# An antibody Fv against a halobacterial HalX domain

The target is a HalX domain-containing protein from Halobacteria, possibly a single domain of it.

Target sequence: MLFDEVTDLIDDHSRDELESQLTELRDEQEELAAGYDVESLDEFREQLAEENFSAAELRERRNVIATWEAINTELGLVKHALQLYDDVVELSSPRTDSHSTLA

Starting Fv: VH: QVQLQQPGTELVKPGASVKLSCKASGYTFTDYYMHWVKQRPGQGLEWIGHINVANGEINYNEKFKRMATLTVDKSSSTAYMQLSSLTSEDSAVYYCARVSKDIVGALDYWGQGTSVTVSS VL: EIQMTQTTSSLSASLGDRVTISCRASQDINDDLNWYQQKPDGTVKLLIYYGNILASGVPSRFSGSGSGTDYSLTISNLEQEDIATYFCQQYRRTQWTFGGGTKLEIK

This is the structural model for those sequences.
């Protein structure tokens, strides 16, 4: 479930760690786009449909699509985690009960 | 507390140069890029360029490449922008701004801006 | 270079209103878009990054939406302190560009 994956990310990471992950995934996405001289996965798919590629080239490009889709999915999860981060942390914020610092 | 301190005003004659300062405090100066942004009165914002404080590498907006020079002084935690051959069209507020360490592209702290007036 | 367009340069609204400010990119920027608030005294702060993520310490009445080329900033429950000019900015390509700004005034 997408919500469970998002809350797991918030439980397992700080806001700063998630922001760094977002940047890394965005950079990977940009590296793919630059490497194939396209702006997006959609454009990459359009090139594949319009050009004559060898069987080996087609296999390589299918692998790139799979990798790019995985990056996009993880970006979405990390983005949702950041959007919900403060709300989830606030709901689990410490209650000021007997759990205070040294007595 | 992160702060970027800029002088409030600079008066310059046409054809002269000015060196604008941006003093950083409250963070590790060399861990971040410093950016500069121009705003003419009543107009939008223009990105001038940035400098990697750690290694001195610079990228300029092509529009400003012939008139702007970015430098840093690590010992005083101060970034500088020199503007040369000024005309009245260069009268503007010039901001320095830090890019976020964790999010590329986000200018998370800005100086107050220096108002540069070019008049004879 | 990627051009950023905010077609509404000035906007008047009443306290408590919901206001939406639009920003359009000349090409797909894949959520590489930030929103900034410039107060009348010239101070600027980051509000929203990566299209719709709220910067730390920004009130939840601010929100971002959109994708591709079309993005929006929404301010719910407008307050007096929200009098400002709002700028979008793309960082998809190295030549960073800003929208022309939308000045928000309270009636």
């Amino acid at each position: 479930m997408l919500f469970d994956e998002v809350t797991d990310l918030i439980d397992d990471h700080s806001r700063d760690e998630l922001e760094s992950q977002l940047t890394e995934l965005r950079d990977e996405q940009e590296e793919l786009a630059a490497g194939y001289d396209v702006e997006s996965l959609d454009e990459f798919r359009e090139q594949l449909a319009e050009e004559n590629f060898s069987a080996a080239e087609l296999r390589e490009r299918r692998n790139v699509i799979a990798t790019w889709e995985a990056i996009n999915t993880e970006l979405g999860l990390v983005k949702h985690a950041l959007q919900l981060y403060d709300d989830v942390v606030e709901l689990s914020s410490p209650r000021t009960d007997s759990h205070s610092t040294l007595a | 507390q992160v702060q970027l301190q800029q002088p409030g005003t600079e008066l310059v004659k046409p054809g002269a140069s000015v060196k604008l300062s941006c003093k950083a405090s409250g963070y590790t100066f060399t861990d971040y890029y410093m950016h500069w942004v121009k705003q003419r009165p009543g107009q939008g914002l223009e990105w001038i360029g940035h400098i990697n404080v750690a290694n001195g590498e610079i990228n300029y907006n092509e529009k400003f490449k012939r008139m702007a020079t970015l430098t840093v002084d690590k010992s005083s935690s101060t970034a500088y922008m020199q503007l040369s051959s000024l005309t009245s069209e260069d009268s503007a507020v010039y901001y320095c701004a830090r890019v976020s360490k964790d999010i590329v592209g986000a200018l998370d702290y800005w100086g107050q801006g220096t108002s540069v007036t070019v008049s004879s | 270079e990627i051009q950023m367009t905010q077609t509404t340069s000035s906007l008047s609204a009443s306290l408590g209103d919901r206001v939406t400010i639009s920003c359009r990119a000349s090409q797909d920027i894949n959520d590489d878009l930030n929103w900034y608030q410039q107060k009348p005294d010239g101070t600027v702060k980051l509000l929203i990054y990566y299209g719709n993520i709220l910067a730390s310490g920004v009130p939840s009445r601010f929100s971002g939406s959109g994708s591709g080329t079309d993005y929006s900033l929404t301010i719910s429950n407008l307050e007096q302190e929200d009098i400002a000019t709002y700028f979008c900015q793309q960082y998809r390509r190295t030549q960073w560009t800003f929208g022309g700004g939308t000045k928000l005034e309270i009636k």

The site spans helical residues from Arg15 to Glu30 and from Leu75 to Asp87, plus Glu39 in a loop. Antibody residues are labelled VH or VL, unlabelled residues are the target's, and numbering is sequential along each chain. All structures and binding effects are computed, not measured. Each candidate is compared with the parent sequence, the best design so far.

## VL Y49L/Y50E

VL Y49L/Y50E makes predicted binding weaker. In the parent, framework residue VL Tyr49 hydrogen-bonds to Glu19, while VL Tyr50 in CDR-L2 lies against Leu22, Arg26 and Lys79. The candidate cannot be placed reliably, but losing these aromatic surfaces is a plausible cause.

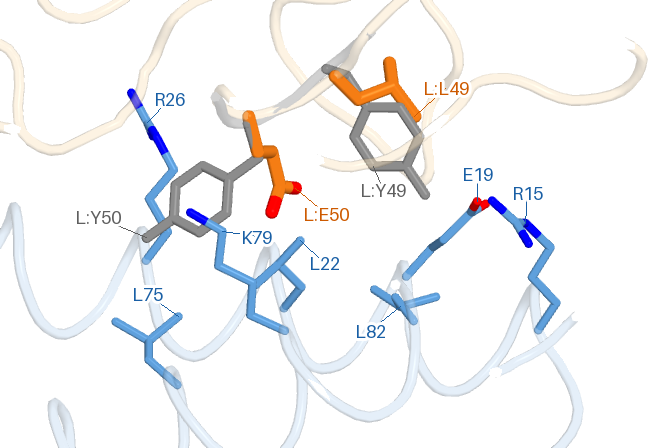
VL Y49L/Y50E overlaid on the parent's pose near Glu19, Leu22, Arg26 and Lys79, with old side chains gray, new ones orange and target residues blue. These views use one predicted model apiece and draw its polar contacts as dashes; the discussion ignores those that don't recur across predictions.

## VH K101N and VL G51S/S56R

With VH K101N and VL G51S/S56R, modelled binding gets better. VL Ser51 adds a hydrogen bond to Lys79. VL Arg56, replacing a serine that grazes Arg15, rests against that residue and forms salt bridges with Asp16 and Glu19, which probably outweigh the like-charge repulsion. VL Arg93 also pairs with Glu30, while VH position 101 makes no lasting contact. All three replacements are kept.

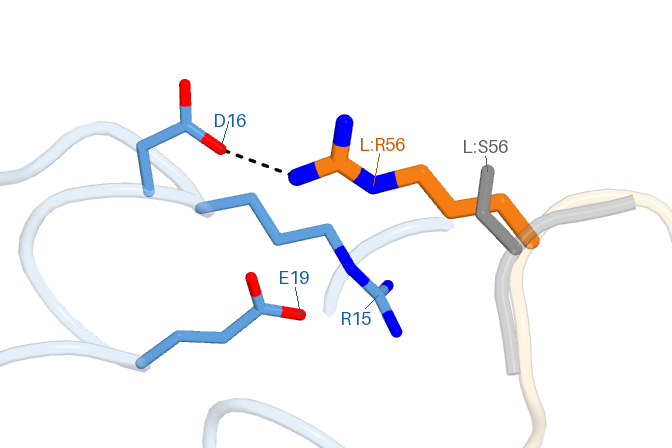
VL S56R beside Arg15, Asp16 and Glu19.

## VL S51G/N52D/R56S

As a result of VL S51G/N52D/R56S, predicted affinity decreases sharply. No dependable pose emerges, but the reversions remove side chains that engage Lys79, Asp16 and Glu19. The effect of acidifying VL Asn52, which only brushes Lys79 and Gln83, cannot be separated from theirs.

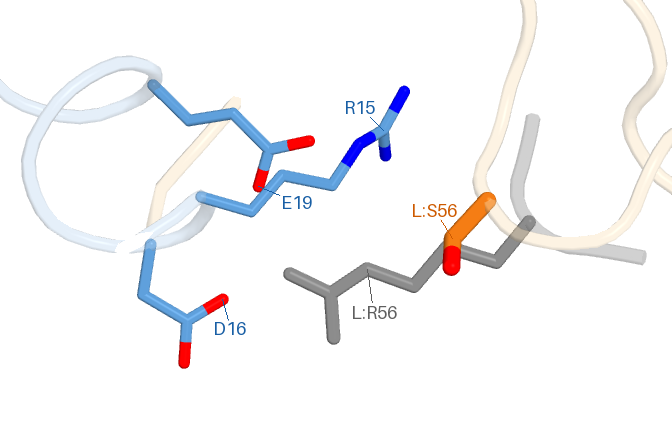
VL R56S beside Arg15, Asp16 and Glu19.

## VL S51D/R56H/Y91D

Against the target, VL S51D/R56H/Y91D makes for a worse predicted binder. Its geometry is uncertain. Histidine, shorter and mostly neutral, is unlikely to sustain the salt bridges of VL Arg56, while the aspartates replace a hydroxyl bonded to Lys79 and a ring near Arg26.

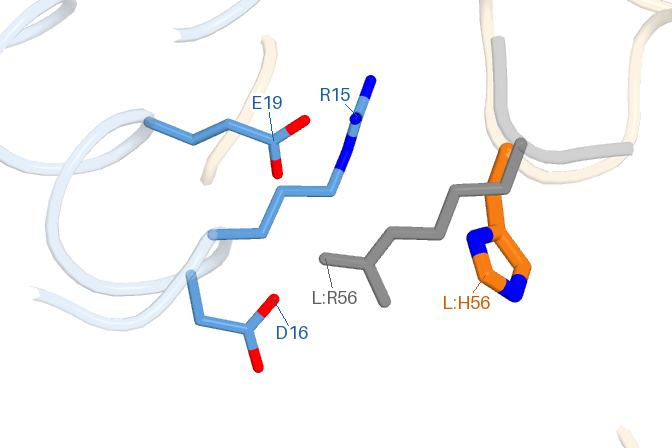
VL R56H beside Arg15, Asp16 and Glu19.

## VL N30D/R56S/Y91S

VL N30D/R56S/Y91S makes computed binding weaker, again without a trustworthy pose. Losing VL Arg56 may matter, though the candidate also alters VL Asn30, hydrogen-bonded to Gln29, and removes the ring near Arg26.

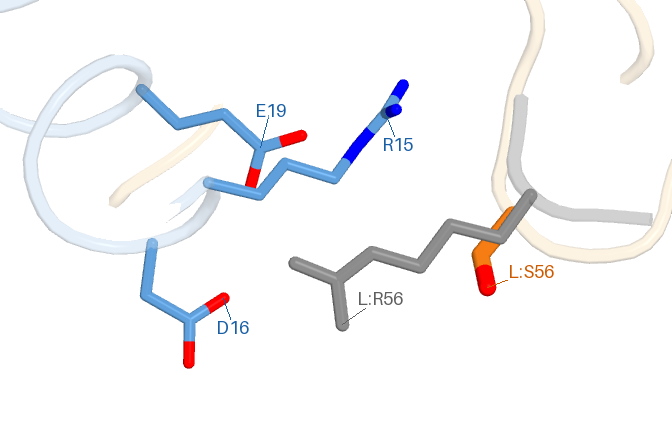
VL R56S with Arg15, Asp16 and Glu19.

## VH D102T and VL D28N/L54P

When it comes to VH D102T and VL D28N/L54P, predicted binding gets better. VH Thr102 in CDR-H3 keeps a backbone hydrogen bond to Thr23, touches Asp16 and bonds to Glu19; a neutral residue plausibly suits these acidic neighbours. VL Pro54 retains a backbone bond to Arg15 and adds contact with Gln83, while VL position 28 stays peripheral. All three are carried forward, although VL Arg56 loses contacts with Arg15 and Glu19, and VL Arg93 its bridge to Glu30.

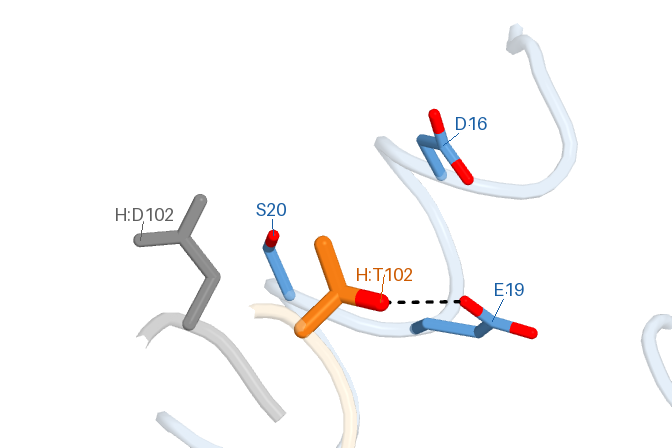
VH D102T near Asp16, Glu19 and Ser20.

## VH A106G and VL Q95P

Following VH A106G and VL Q95P, modelled affinity increases. Neither position steadily touches the target, so the effect may come through loop shape. VH Val104 gains a backbone bond to Thr23 as VH Thr102 loses its hydrogen bonds. VL Tyr49 trades packing against Glu19 for a bond to Arg15, which VL Arg56 again lies against. The pair joins the parent sequence.

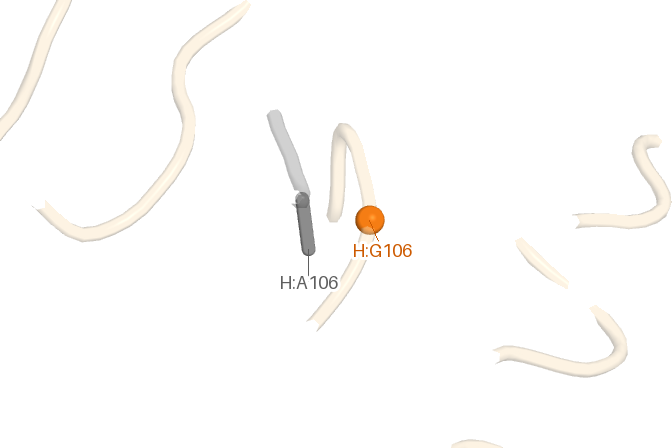
VH A106G, with no target residue close enough to draw.

## VH T102D and VL R56S

VH T102D with VL R56S makes for a worse binder in the prediction. VH position 102 only grazes Thr23 either way, whereas VL Ser56 forfeits salt bridges to Asp16 and Glu19, the likelier cause. VL Tyr49 also loses its bond to Arg15.

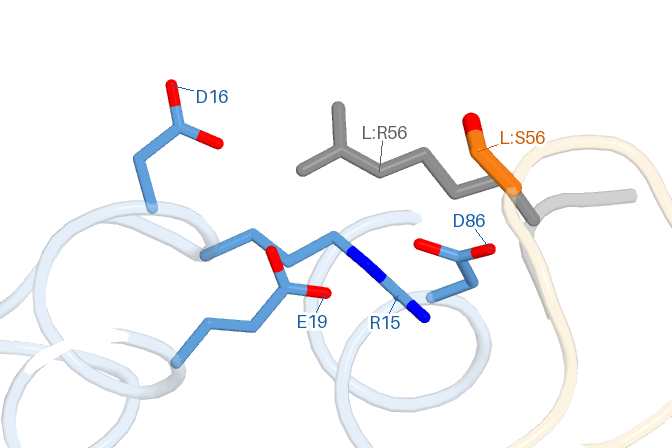
VL R56S amid Arg15, Asp16, Glu19 and Asp86.

## VL A55Q/Y91W

VL A55Q/Y91W makes predicted binding stronger. In CDR-L3, VL Trp91 reaches Arg26, which the tyrosine does not steadily contact, and a broad indole plausibly suits arginine's flat cation. VL position 55 remains marginal to Arg15, and VL Tyr49 loses its bond there. Both replacements are retained.

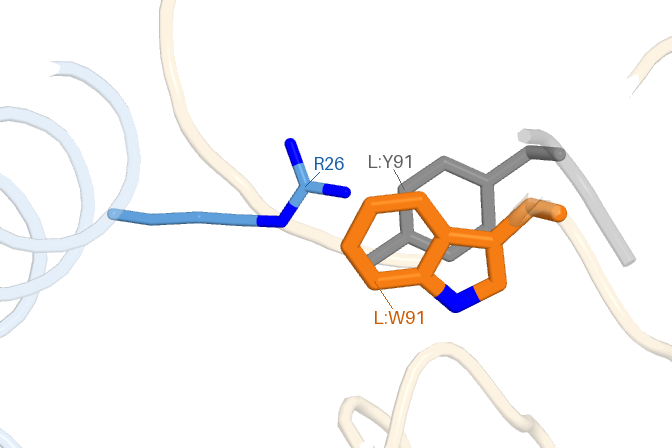
VL Y91W beside Arg26.

## VL R92L/R93S

With VL R92L/R93S, computed binding gets worse. In the parent, VL Arg92 pairs with Glu30 and Glu39, and VL Arg93 with Glu39. The neutral replacements lose these bridges, and contacts in other loops lapse too. Relieving repulsion from Arg26 apparently does not compensate.

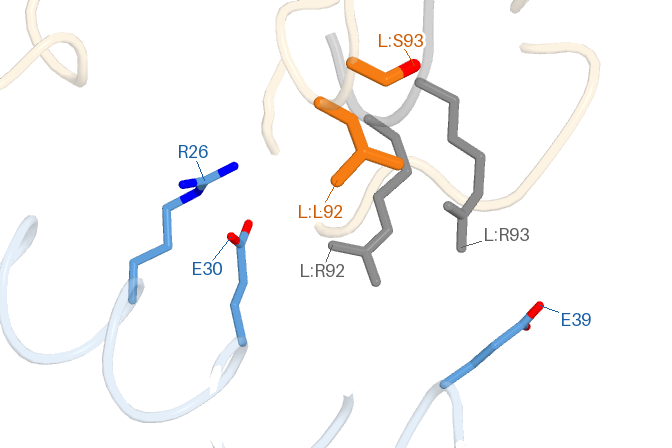
VL R92L/R93S near Arg26, Glu30 and Glu39.

## VL Y49F/S51D/I53M

As a result of VL Y49F/S51D/I53M, expected affinity decreases greatly. VL Phe49 lacks the hydroxyl that bonds to Glu19. VL Asp51, despite its complementary charge, loses the serine's bond to Lys79, and VL Asp31 loses its bridge there. VL Met53 keeps contact with Lys79 and Leu82 and adds Gln83, seemingly too little to offset the polar losses.

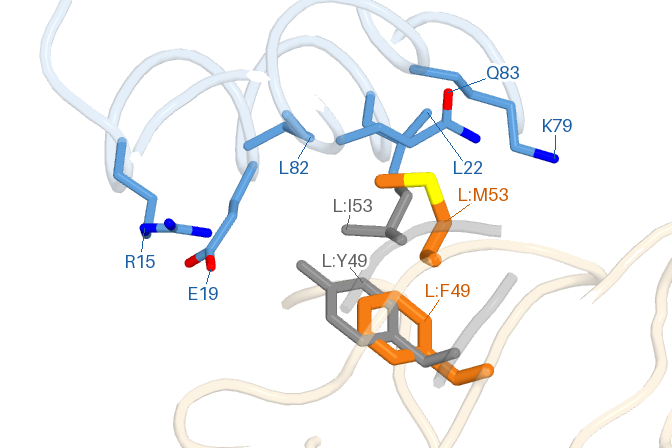
VL Y49F/I53M near Glu19, Lys79, Leu82 and Gln83.

## VL Y50I/S51A/R92H

VL Y50I/S51A/R92H makes for a far worse modelled binder. VL Ile50 no longer reaches Leu22, VL Ala51 has no hydroxyl for Lys79, and VL His92 gives up Glu30 and Glu39. VL Trp91 also leaves Arg26, so the cost may be spread across the site.

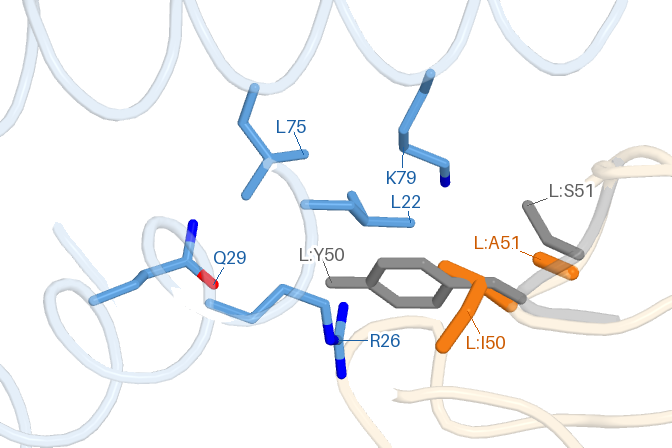
VL Y50I/S51A near Leu22, Arg26 and Lys79.

## VH T102D and VL D31E/Y50W

VH T102D with VL D31E/Y50W makes predicted binding much weaker. Contacts at the replaced positions do not explain this, since all persist, including the bridge from VL position 31 to Lys79. The larger side chains may shift their neighbours: VL Ser51 loses its bond to Lys79, VL Asn30 its bond to Glu39, and VH Ile103 its contact with Ser20.

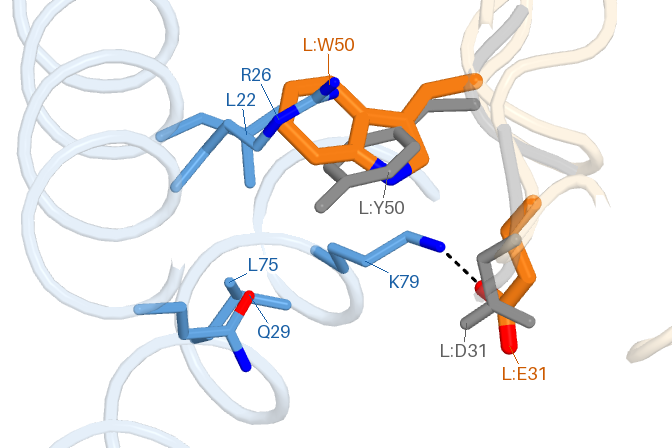
VL D31E/Y50W near Leu22, Arg26 and Lys79.

## VL N30H/Y50W/R56D

For VL N30H/Y50W/R56D, modelled binding gets much worse. VL His30 still bonds to Glu39, while VL Trp50 shifts its packing from Lys79 to Leu75. VL Asp56 pairs with Arg15 but abandons Asp16 and Glu19 and approaches the like-charged Asp86, probably a poor exchange.

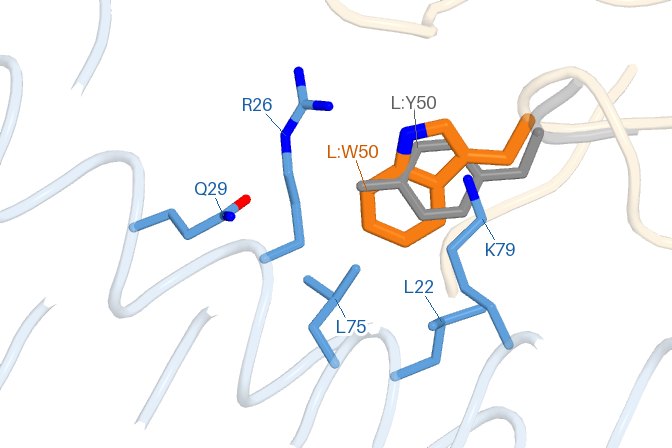
VL Y50W among Leu22, Arg26, Leu75 and Lys79.

## VH I103Q and VL P54S

After VH I103Q and VL P54S, computed affinity decreases steeply. VH Gln103 loses the isoleucine's fit against Glu19 and Ser20, and neighbouring VH Val104 loses its bond to Thr23. VL Ser54 keeps the backbone bond to Arg15 but not the contact with Gln83. Nonpolar packing seems to matter even against polar residues.

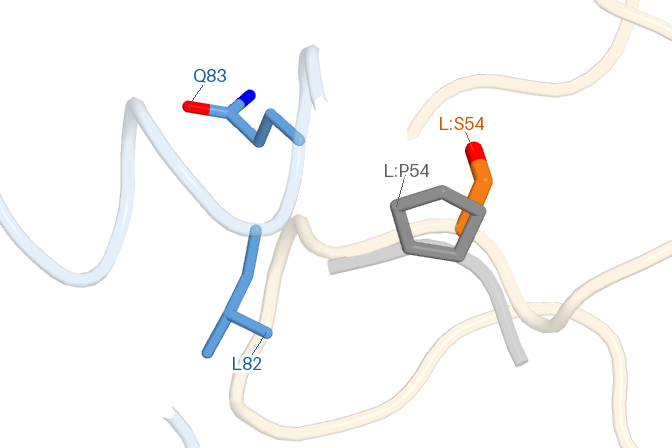
VL P54S near Leu82 and Gln83.

## VH V104Y and VL I53Y

VH V104Y with VL I53Y makes for a far worse predicted binder. In the parent, VH Val104 nestles against Leu22 and Thr23, and VL Ile53 against Lys79 and Leu82. Tyrosine may be too bulky at either position, though no reliable pose confirms this.

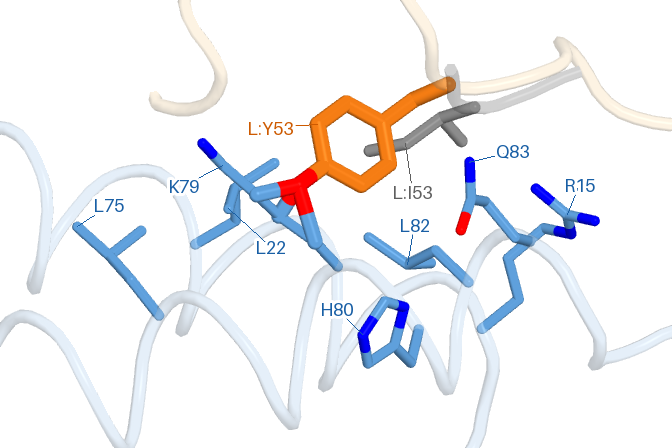
VL I53Y near Leu22, Lys79, Leu82 and Gln83.

## The resulting Fv and the target's preferences

The best design carries VH K101N/D102T/A106G and VL D28N/G51S/L54P/A55Q/S56R/Y91W/Q95P. It is predicted to bind far better than the starting Fv, with a confidently modelled interface.

Final Fv: VH: QVQLQQPGTELVKPGASVKLSCKASGYTFTDYYMHWVKQRPGQGLEWIGHINVANGEINYNEKFKRMATLTVDKSSSTAYMQLSSLTSEDSAVYYCARVSNTIVGGLDYWGQGTSVTVSS VL: EIQMTQTTSSLSASLGDRVTISCRASQNINDDLNWYQQKPDGTVKLLIYYSNIPQRGVPSRFSGSGSGTDYSLTISNLEQEDIATYFCQQWRRTPWTFGGGTKLEIK

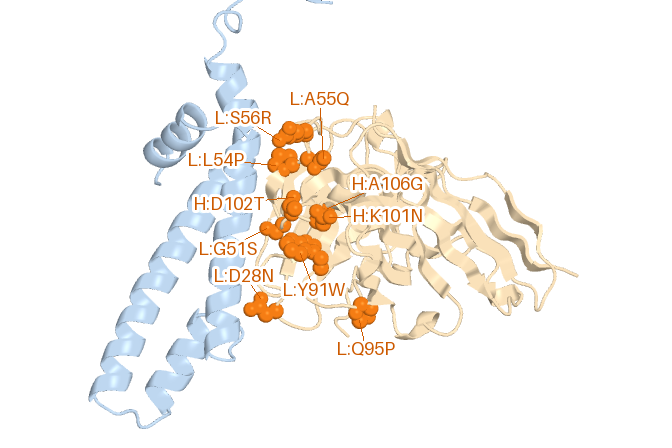
The final complex, with the target pale blue, the Fv pale orange and side chains that differ from the start as orange spheres.

The predictions favor a closely fitted centre: tyrosine at VL 50 across Leu22, Arg26 and Lys79, tryptophan at VL 91 against Arg26, and compact nonpolar residues at VH 103 and 104 and VL 53 and 54. Around it, they favor hydroxyls at VL 49 and 51 for Glu19 and Lys79, with aspartates retained at VL 31 and 32 for Lys79 and Arg26. Arginines suit the acidic edges, at VL 56 for Asp16 and Glu19 and at VL 92 and 93 for the Glu30 and Glu39 patch.

They disfavor removing those arginines or hydroxyls, placing acids at VH 102 or VL 51 and 56, and adding bulk at VH 104 or VL 50 and 53. Because every candidate combines replacements, each single-position preference remains an inference.